The target is an RloB family protein from Streptomyces.

Target sequence: MRAAAKHQERAPRSRQDRFTPYDEVWCVMDVEAPAPHPNLDRALREARQHGINVALSNPCFELWLLLHFQEVRGYNTSEAAQRLLEQHKTCGYRTGRKHLDYSPFRLAHPDAAARARVLREAAEQGHRTNPWTDVDRLVDGLLEQARTARG

Starting binder sequence: MEIALDFFLSLGVPVILYFVDKDGNIVEEKTRDAPKHYRSRSFVSKAKKSFPGSVIVQIPKEKR

Structure prediction before any mutation:
Amino acid sequence: MRAAAKHQERAPRSRQDRFTPYDEVWCVMDVEAPAPHPNLDRALREARQHGINVALSNPCFELWLLLHFQEVRGYNTSEAAQRLLEQHKTCGYRTGRKHLDYSPFRLAHPDAAARARVLREAAEQGHRTNPWTDVDRLVDGLLEQARTARG
Amino acid sequence: MEIALDFFLSLGVPVILYFVDKDGNIVEEKTRDAPKHYRSRSFVSKAKKSFPGSVIVQIPKEKR
């Protein structure tokens, strides 16, 4: 596979010439618990080799959502994180439903990001142990890019 | 992982999103405020085999 970094060739002459040829690429993945994702180590190695950033959540993405409403200090299965998130009435989350109200999440982002950093600081050195999330870093990247593009 | 796709879309910022199923196929693509035809599609197409069951997020970067 070609590396994620684009060739240093000249940009094509098209309407998208105002964009760089090197978009920032992230892969969003869950570790899962109690039965971890079987291909995780391979995916992390390949992401590193190709310059793809990884936003990992242990056990699952719902942990990241949960941090918008509360601290999380200990191990949770994917099911437990989902159950805890269902208990918060502000967003209407239900396991298996596609729709929820995302409006509370944007305002709570600074708190959620701070809680994610606390989890990473508390994790066993060199490991992304349960609970863990990097999703705040991806969201910050998206928000910063939007802010600089709009002024 | 579908909830992750919808979460990122809900941020209301420029983004390109791909949902990769357990077999490594892109089964959904969503775009907000970014040119659909100018992106690193060949890399994303090849990378999908490495990241089954994931969401791929591209952050479009404008020239300064």

All structures and binding effects here are model predictions, not experimental measurements.

Q: The first candidate puts threonine in place of Ser54, a binder strand residue that only grazes the target's Cys27, Val28 and Met29. Would it lose grip on the target?

A: No, its predicted grip stays about the same. Threonine rests against the target's Cys27, but small contacts come and go elsewhere, and the changes may cancel. The starting design stays.

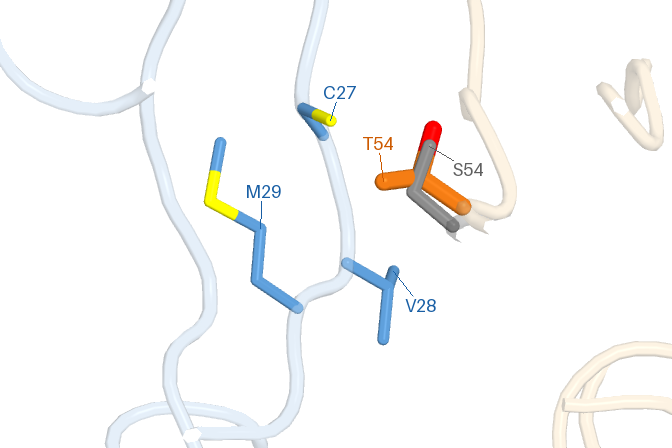
Threonine (orange) in place of the binder's Ser54 (gray), with the target's Cys27, Val28 and Met29 (blue). Dashes in these pictures mark polar contacts in a single prediction; the discussion ignores those that don't recur across predictions.

Q: Phe7, in the binder's first helix, nestles among the target's Phe61, Trp64, Leu65, Tyr102, Phe105 and Val139. In which direction does tyrosine in place of Phe7 push binding?

A: Nowhere much, by prediction. Tyrosine keeps most of the packing, losing the target's Phe105 but hydrogen bonding to Trp64. The pocket seems to accept either ring, and phenylalanine stays.

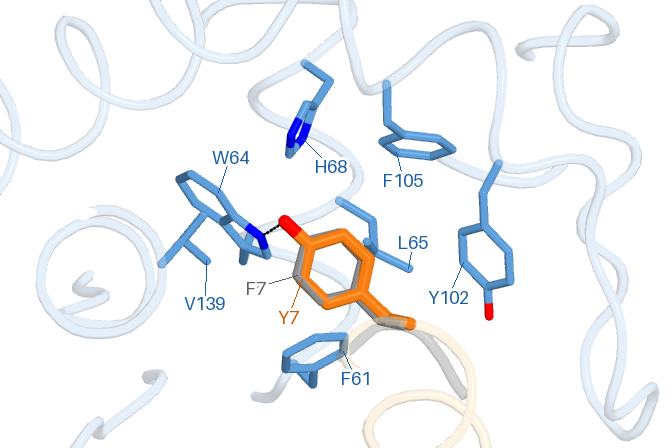
Tyrosine in place of the binder's Phe7, with target residues including Phe61, Trp64 and Phe105.

Q: Take asparagine in place of Phe51 and glutamate in place of Ile59. The binder's Phe51 covers the target's Cys27, Met29, Ala43, Ala47 and Ile52. Its Ile59 pairs backbones with the target's Glu24 and lies against Glu24, Trp26, Leu138, Gly141, Leu142 and Gln145. Gain, loss or no change?

A: A large predicted loss, and both swaps are dropped. Asparagine reaches only the target's Met29. Glutamate keeps the backbone pairing and Leu142 contact but brings negative charge close to the target's Glu24. Lost hydrophobic packing and charge repulsion probably both contribute, in unknown shares.

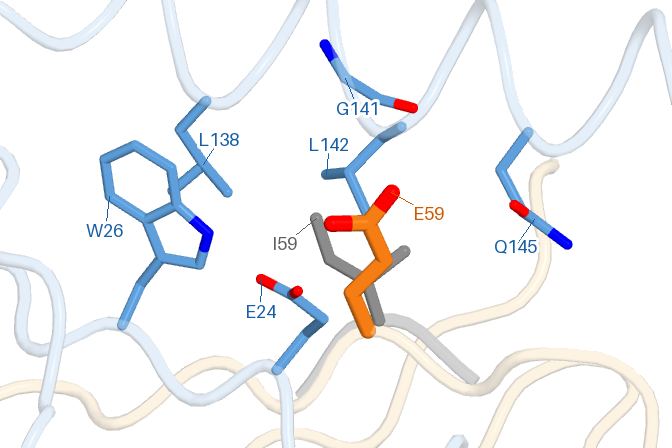
Glutamate in place of the binder's Ile59, with target residues including Glu24, Trp26 and Leu142.

Q: This candidate combines tyrosine in place of the binder's Phe7, in the same aromatic pocket, with glutamate in place of Lys46, which has no lasting target contact. Would its grip loosen?

A: No, the modelled grip is about level. Tyrosine again trades the target's Phe105 for a hydrogen bond to Trp64, and glutamate hydrogen bonds to the target's His50. Such bonds may only replace those made with water. Neither swap is kept.

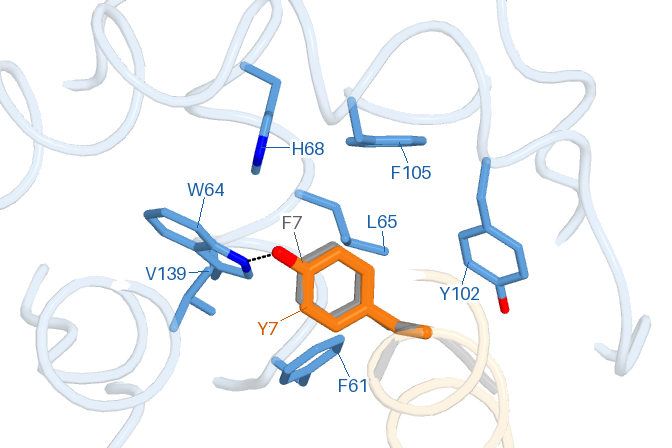
Tyrosine in place of the binder's Phe7, with target residues including Trp64, Leu65 and Tyr102.

Q: Now put asparagine in place of the binder's lightly engaged Ser54 and arginine in place of Ile59, which lies between the target's Trp26 and Leu142. Which way does binding move?

A: Downward, in the prediction. Asparagine meets the target's Cys27 and Met29. Arginine forms a salt bridge with the target's Glu24 but gives up Trp26, Leu138 and Gln145. The charge pair may not repay the lost packing, though the other swap could share the blame. Both are discarded.

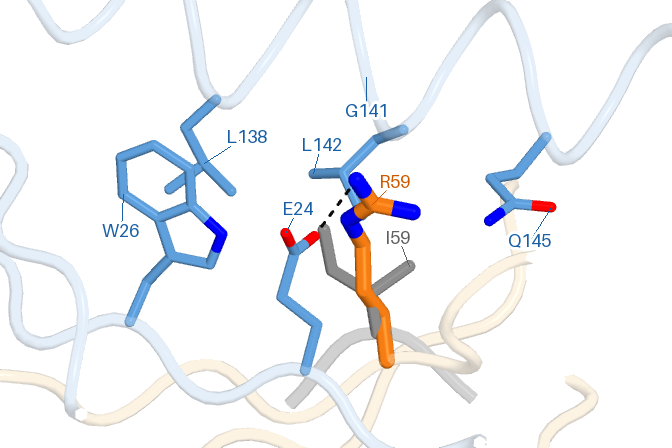
Arginine in place of the binder's Ile59, with target residues including Glu24, Trp26 and Leu138.

Q: Near the binder's end, Lys63 touches the target's Asp17 and Thr20 and pairs backbones with Arg18. Gain, loss or no change from glutamate in place of Lys63?

A: No appreciable change is predicted. Glutamate holds no steady contact, while the binder's Gln58 picks up a hydrogen bond to the target's Asp23. The tail's contacts may be worth little, or may be compensated. Lysine stays.

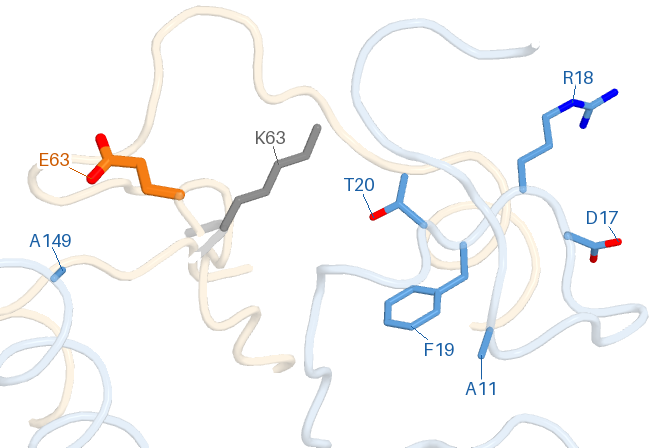
Glutamate in place of the binder's Lys63, with target residues including Asp17, Arg18 and Thr20.

Q: The binder's Pro35 sits in a loop against the target's Phe19. With lysine in place of Pro35, would the binder lose grip?

A: No, the computed grip holds about steady. Lysine finds no lasting partner, which suggests that the proline's contact is dispensable. The swap is not adopted.

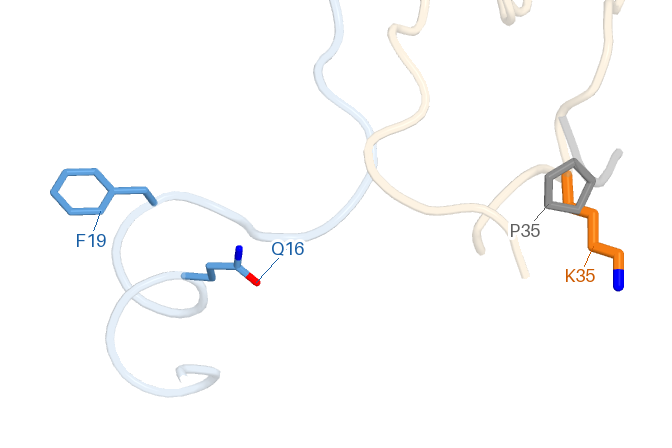
Lysine in place of the binder's Pro35, with the target's Gln16 and Phe19.

Q: Consider phenylalanine in place of the binder's Gln58, which brushes the target's Asp23, Glu24 and Val25, together with glutamine in place of Ile59, which fills the site by the target's Trp26 and Leu142. In which direction do they push binding?

A: Predicted binding stays roughly put. Phenylalanine lies on the target's Val25. Glutamine loses Trp26 and Leu138 but hydrogen bonds to the target's Gln145 and the backbone of Gly141. Those bonds, the new ring or both may offset the lost packing. Neither swap is carried forward.

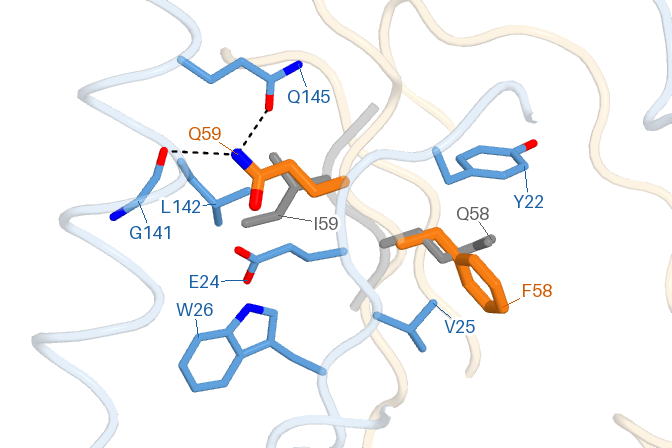
Phenylalanine in place of the binder's Gln58 and glutamine in place of Ile59, with target residues including Val25, Gly141 and Gln145.

Q: Ile3, in the binder's first helix, touches the target's Leu65, Tyr93 and Leu100, and its backbone hydrogen bonds to Tyr102. Gain, loss or no change from asparagine in place of Ile3?

A: A predicted gain, making this the best design so far. Asparagine gives up those contacts and hydrogen bonds to the target's Glu62. The binder's Asp6 now engages the target's His99, and Phe7 reaches the target's His68. A smaller polar residue may let the helix settle more favorably.

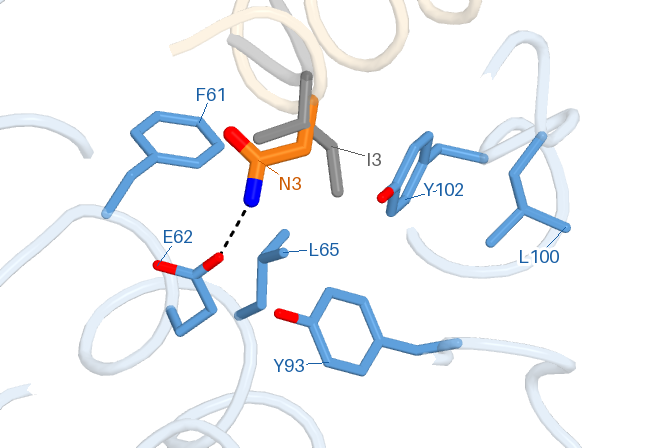
Asparagine in place of the binder's Ile3, with target residues including Glu62, Leu65 and Tyr93.

Q: Building on Asn3, the next candidate has leucine in place of Tyr38 and leucine in place of Arg64. The binder's Tyr38 now only skims the target's Asp23, and its Arg64 has no stable partner. Would it lose grip?

A: No, its expected grip is much the same. The binder's Leu38 makes no steady contact, and its Leu64 touches the target's Pro21. Both positions seem peripheral, and neither swap is kept.

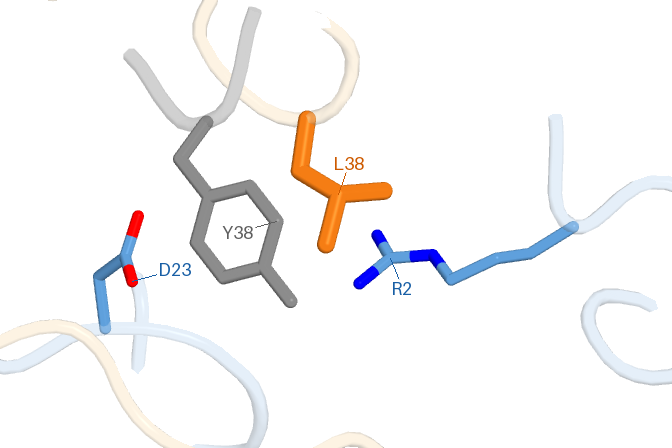
Leucine in place of the binder's Tyr38, with the target's Arg2 and Asp23.

Q: Ser42, in the binder's second helix, makes glancing contact with the target's Gln16. Where does alanine in place of Ser42 send binding?

A: Nowhere notable, according to the model. Alanine stays clear of the target, and there was probably little to lose. Serine remains.

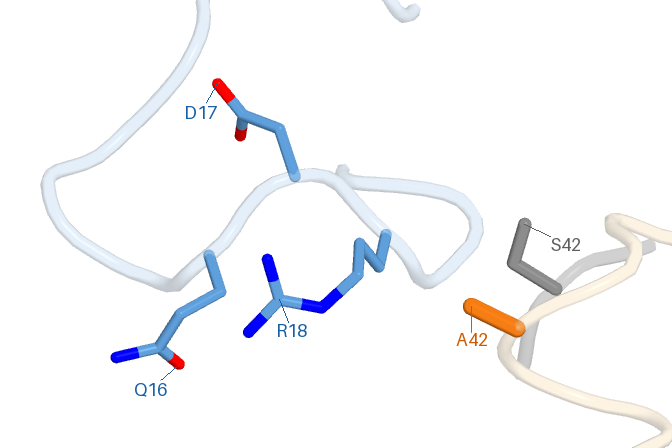
Alanine in place of the binder's Ser42, with the target's Gln16, Asp17 and Arg18.

Q: The binder's Ile59 still contacts the target's Glu24, Trp26, Leu138, Gly141, Leu142 and Gln145. Gain, loss or no change from threonine in place of Ile59?

A: A predicted loss, so isoleucine stays. Threonine preserves the backbone pairing with the target's Glu24 but packs only against Leu142. With no second swap involved, this points to the side chain: threonine appears too short to fill the site and, unlike glutamine, adds no hydrogen bonds in return.

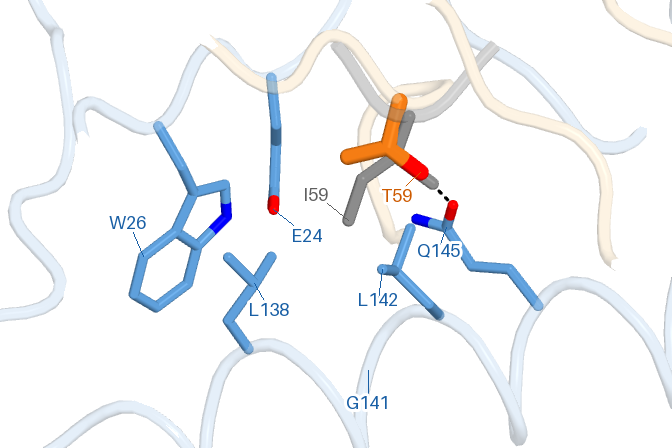
Threonine in place of the binder's Ile59, with target residues including Trp26, Leu138 and Leu142.

Q: Next door, the binder's Pro60 is only faintly in touch with the target's Asp23 and Gln145. Would threonine in place of Pro60 loosen the grip?

A: Yes, the predicted grip loosens, and proline stays. Threonine hydrogen bonds to the target's Asp23 and, through its backbone, to Gln145. Yet the binder's Phe8, Val13 and Ile59 lose packing against the target's Val135, Leu142 and Glu24, respectively. Proline's rigidity may help hold the binder in position.

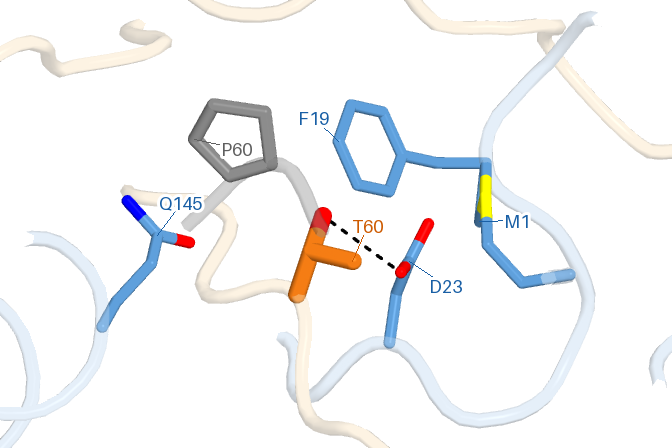
Threonine in place of the binder's Pro60, with target residues including Asp23 and Gln145.

Q: Try arginine in place of Phe43 and valine in place of Arg64. The binder's Phe43 leans on the target's Val25 and Ile52, while its Arg64 has no regular contact. In which direction does the pair push binding?

A: Upward, by prediction, and both swaps join Asn3 in the best design so far. Arginine keeps the packing, forms a salt bridge with the target's Asp23 and hydrogen bonds to the backbones of Asp23 and Gly51. The binder's Arg39 and Ser40 also make new contacts. Valine finds no steady partner, so arginine's mix of nonpolar stem and charged tip is the likelier cause, though neither swap is tested alone.

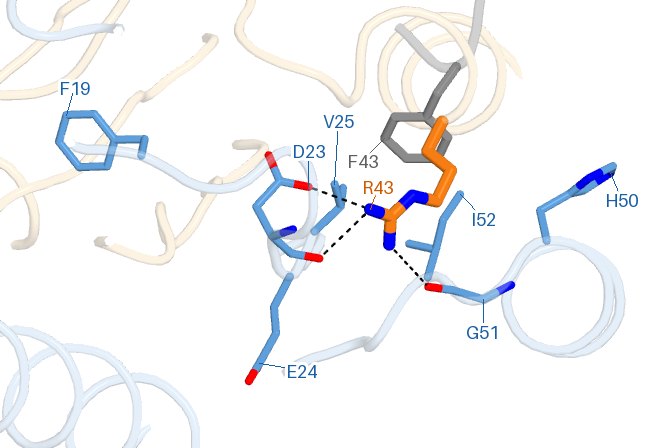
Arginine in place of the binder's Phe43, with target residues including Asp23, Val25, Gly51 and Ile52.

Q: The binder's Pro14, in the loop after the first helix, rests on the target's Ala146. Gain, loss or no change from phenylalanine in place of Pro14?

A: A modelled loss, and the swap is dropped. The ring contacts the target's Phe19 instead. The binder's Asp6 and Phe7 lose their contacts with the target's His99 and His68, hinting that the altered loop shifts the helix.

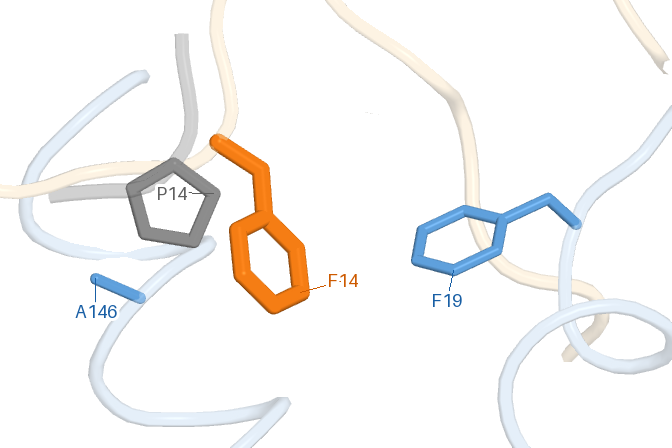
Phenylalanine in place of the binder's Pro14, with the target's Phe19 and Ala146.

Q: The binder's Leu11 touches the target's Val139, and its backbone hydrogen bonds to Arg106. With asparagine in place of Leu11, would the grip loosen?

A: No, it is predicted to stay about the same. Asparagine merely brushes the target's Arg106 and Leu142. Contacts appear and vanish elsewhere, without clearly explaining the tolerance. Leucine is retained.

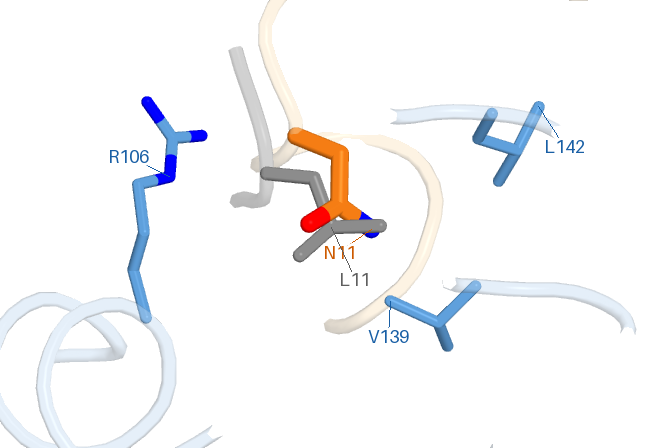
Asparagine in place of the binder's Leu11, with the target's Arg106, Val139 and Leu142.

Q: The binder's Arg39 lies against the target's Pro21. Which way does glutamine in place of Arg39 move binding?

A: Computed binding hardly moves. Glutamine has no persistent contact, so this loop interaction probably contributes little. Arginine stays.

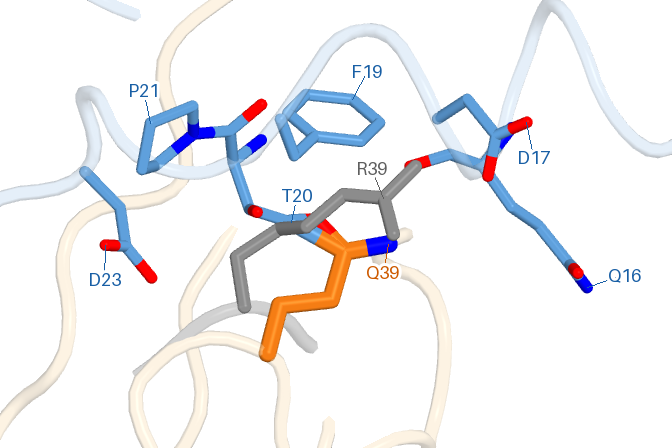
Glutamine in place of the binder's Arg39, with target residues including Thr20, Pro21 and Asp23.

Q: The binder's Ser40 hydrogen bonds to the target's Asp23, and its Phe51 covers the target's Cys27, Met29, Ala43, Ala47 and Val54. Gain, loss or no change from asparagine in place of Ser40 and asparagine in place of Phe51?

A: A predicted loss, and neither swap is kept. The binder's Asn40 barely reaches the target's Asp23, and its Asn51 touches only Cys27. Both candidates carrying Asn51 fare worse, suggesting that this pocket needs hydrophobic bulk, although each also carries another swap.

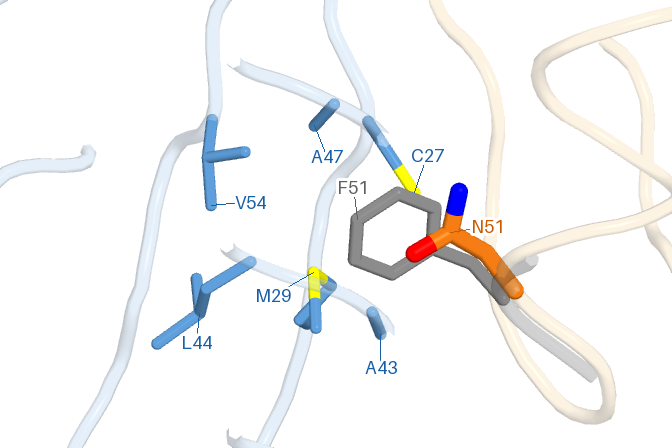
Asparagine in place of the binder's Phe51, with target residues including Cys27, Met29 and Val54.

The best design overall has asparagine in place of Ile3, arginine in place of Phe43 and valine in place of Arg64. It is predicted to bind better than the start, with a confidently modelled interface.

Final binder sequence: MENALDFFLSLGVPVILYFVDKDGNIVEEKTRDAPKHYRSRSRVSKAKKSFPGSVIVQIPKEKV

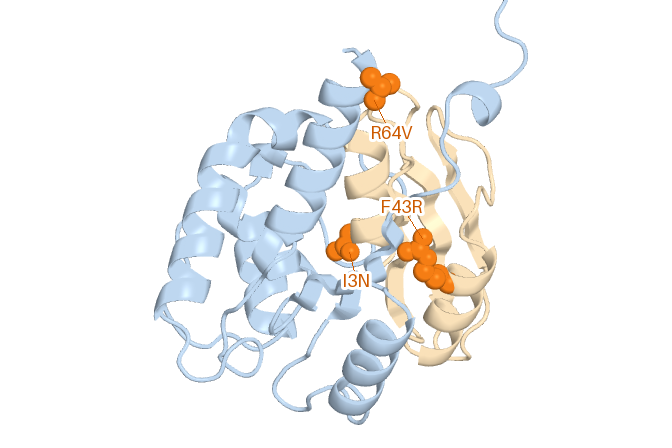
The final complex, with the target pale blue, the binder pale orange and the side chains that differ from the start as orange spheres.

The predictions favor a binder that pairs a strand with the target and fills the hydrophobic sites around it. The binder's Val55, Val57 and Ile59 bond backbone to backbone with the target's Val28, Trp26 and Glu24. Binder position 59 suits isoleucine, with glutamine tolerated alongside Phe58, and position 51 appears to need a large nonpolar side chain. On the first helix, position 7 takes phenylalanine or tyrosine, while Phe8, never swapped, packs around the target's Phe61 and Leu142.

Polar side chains are favored at particular spots: asparagine at binder position 3, facing the target's Glu62, and probably arginine at 43, reaching the target's Asp23 while still covering Val25 and Ile52. Binder positions 11, 35, 38, 39, 42, 54 and 63 tolerate the swaps tried.

The predictions argue against threonine at binder position 59 and against replacing Pro14 with phenylalanine or Pro60 with threonine. Less certainly, because the swaps come in pairs, they disfavor a charged residue at 59 and asparagine at 51. A new hydrogen bond or salt bridge does not by itself ensure a predicted gain, especially when nearby packing is lost.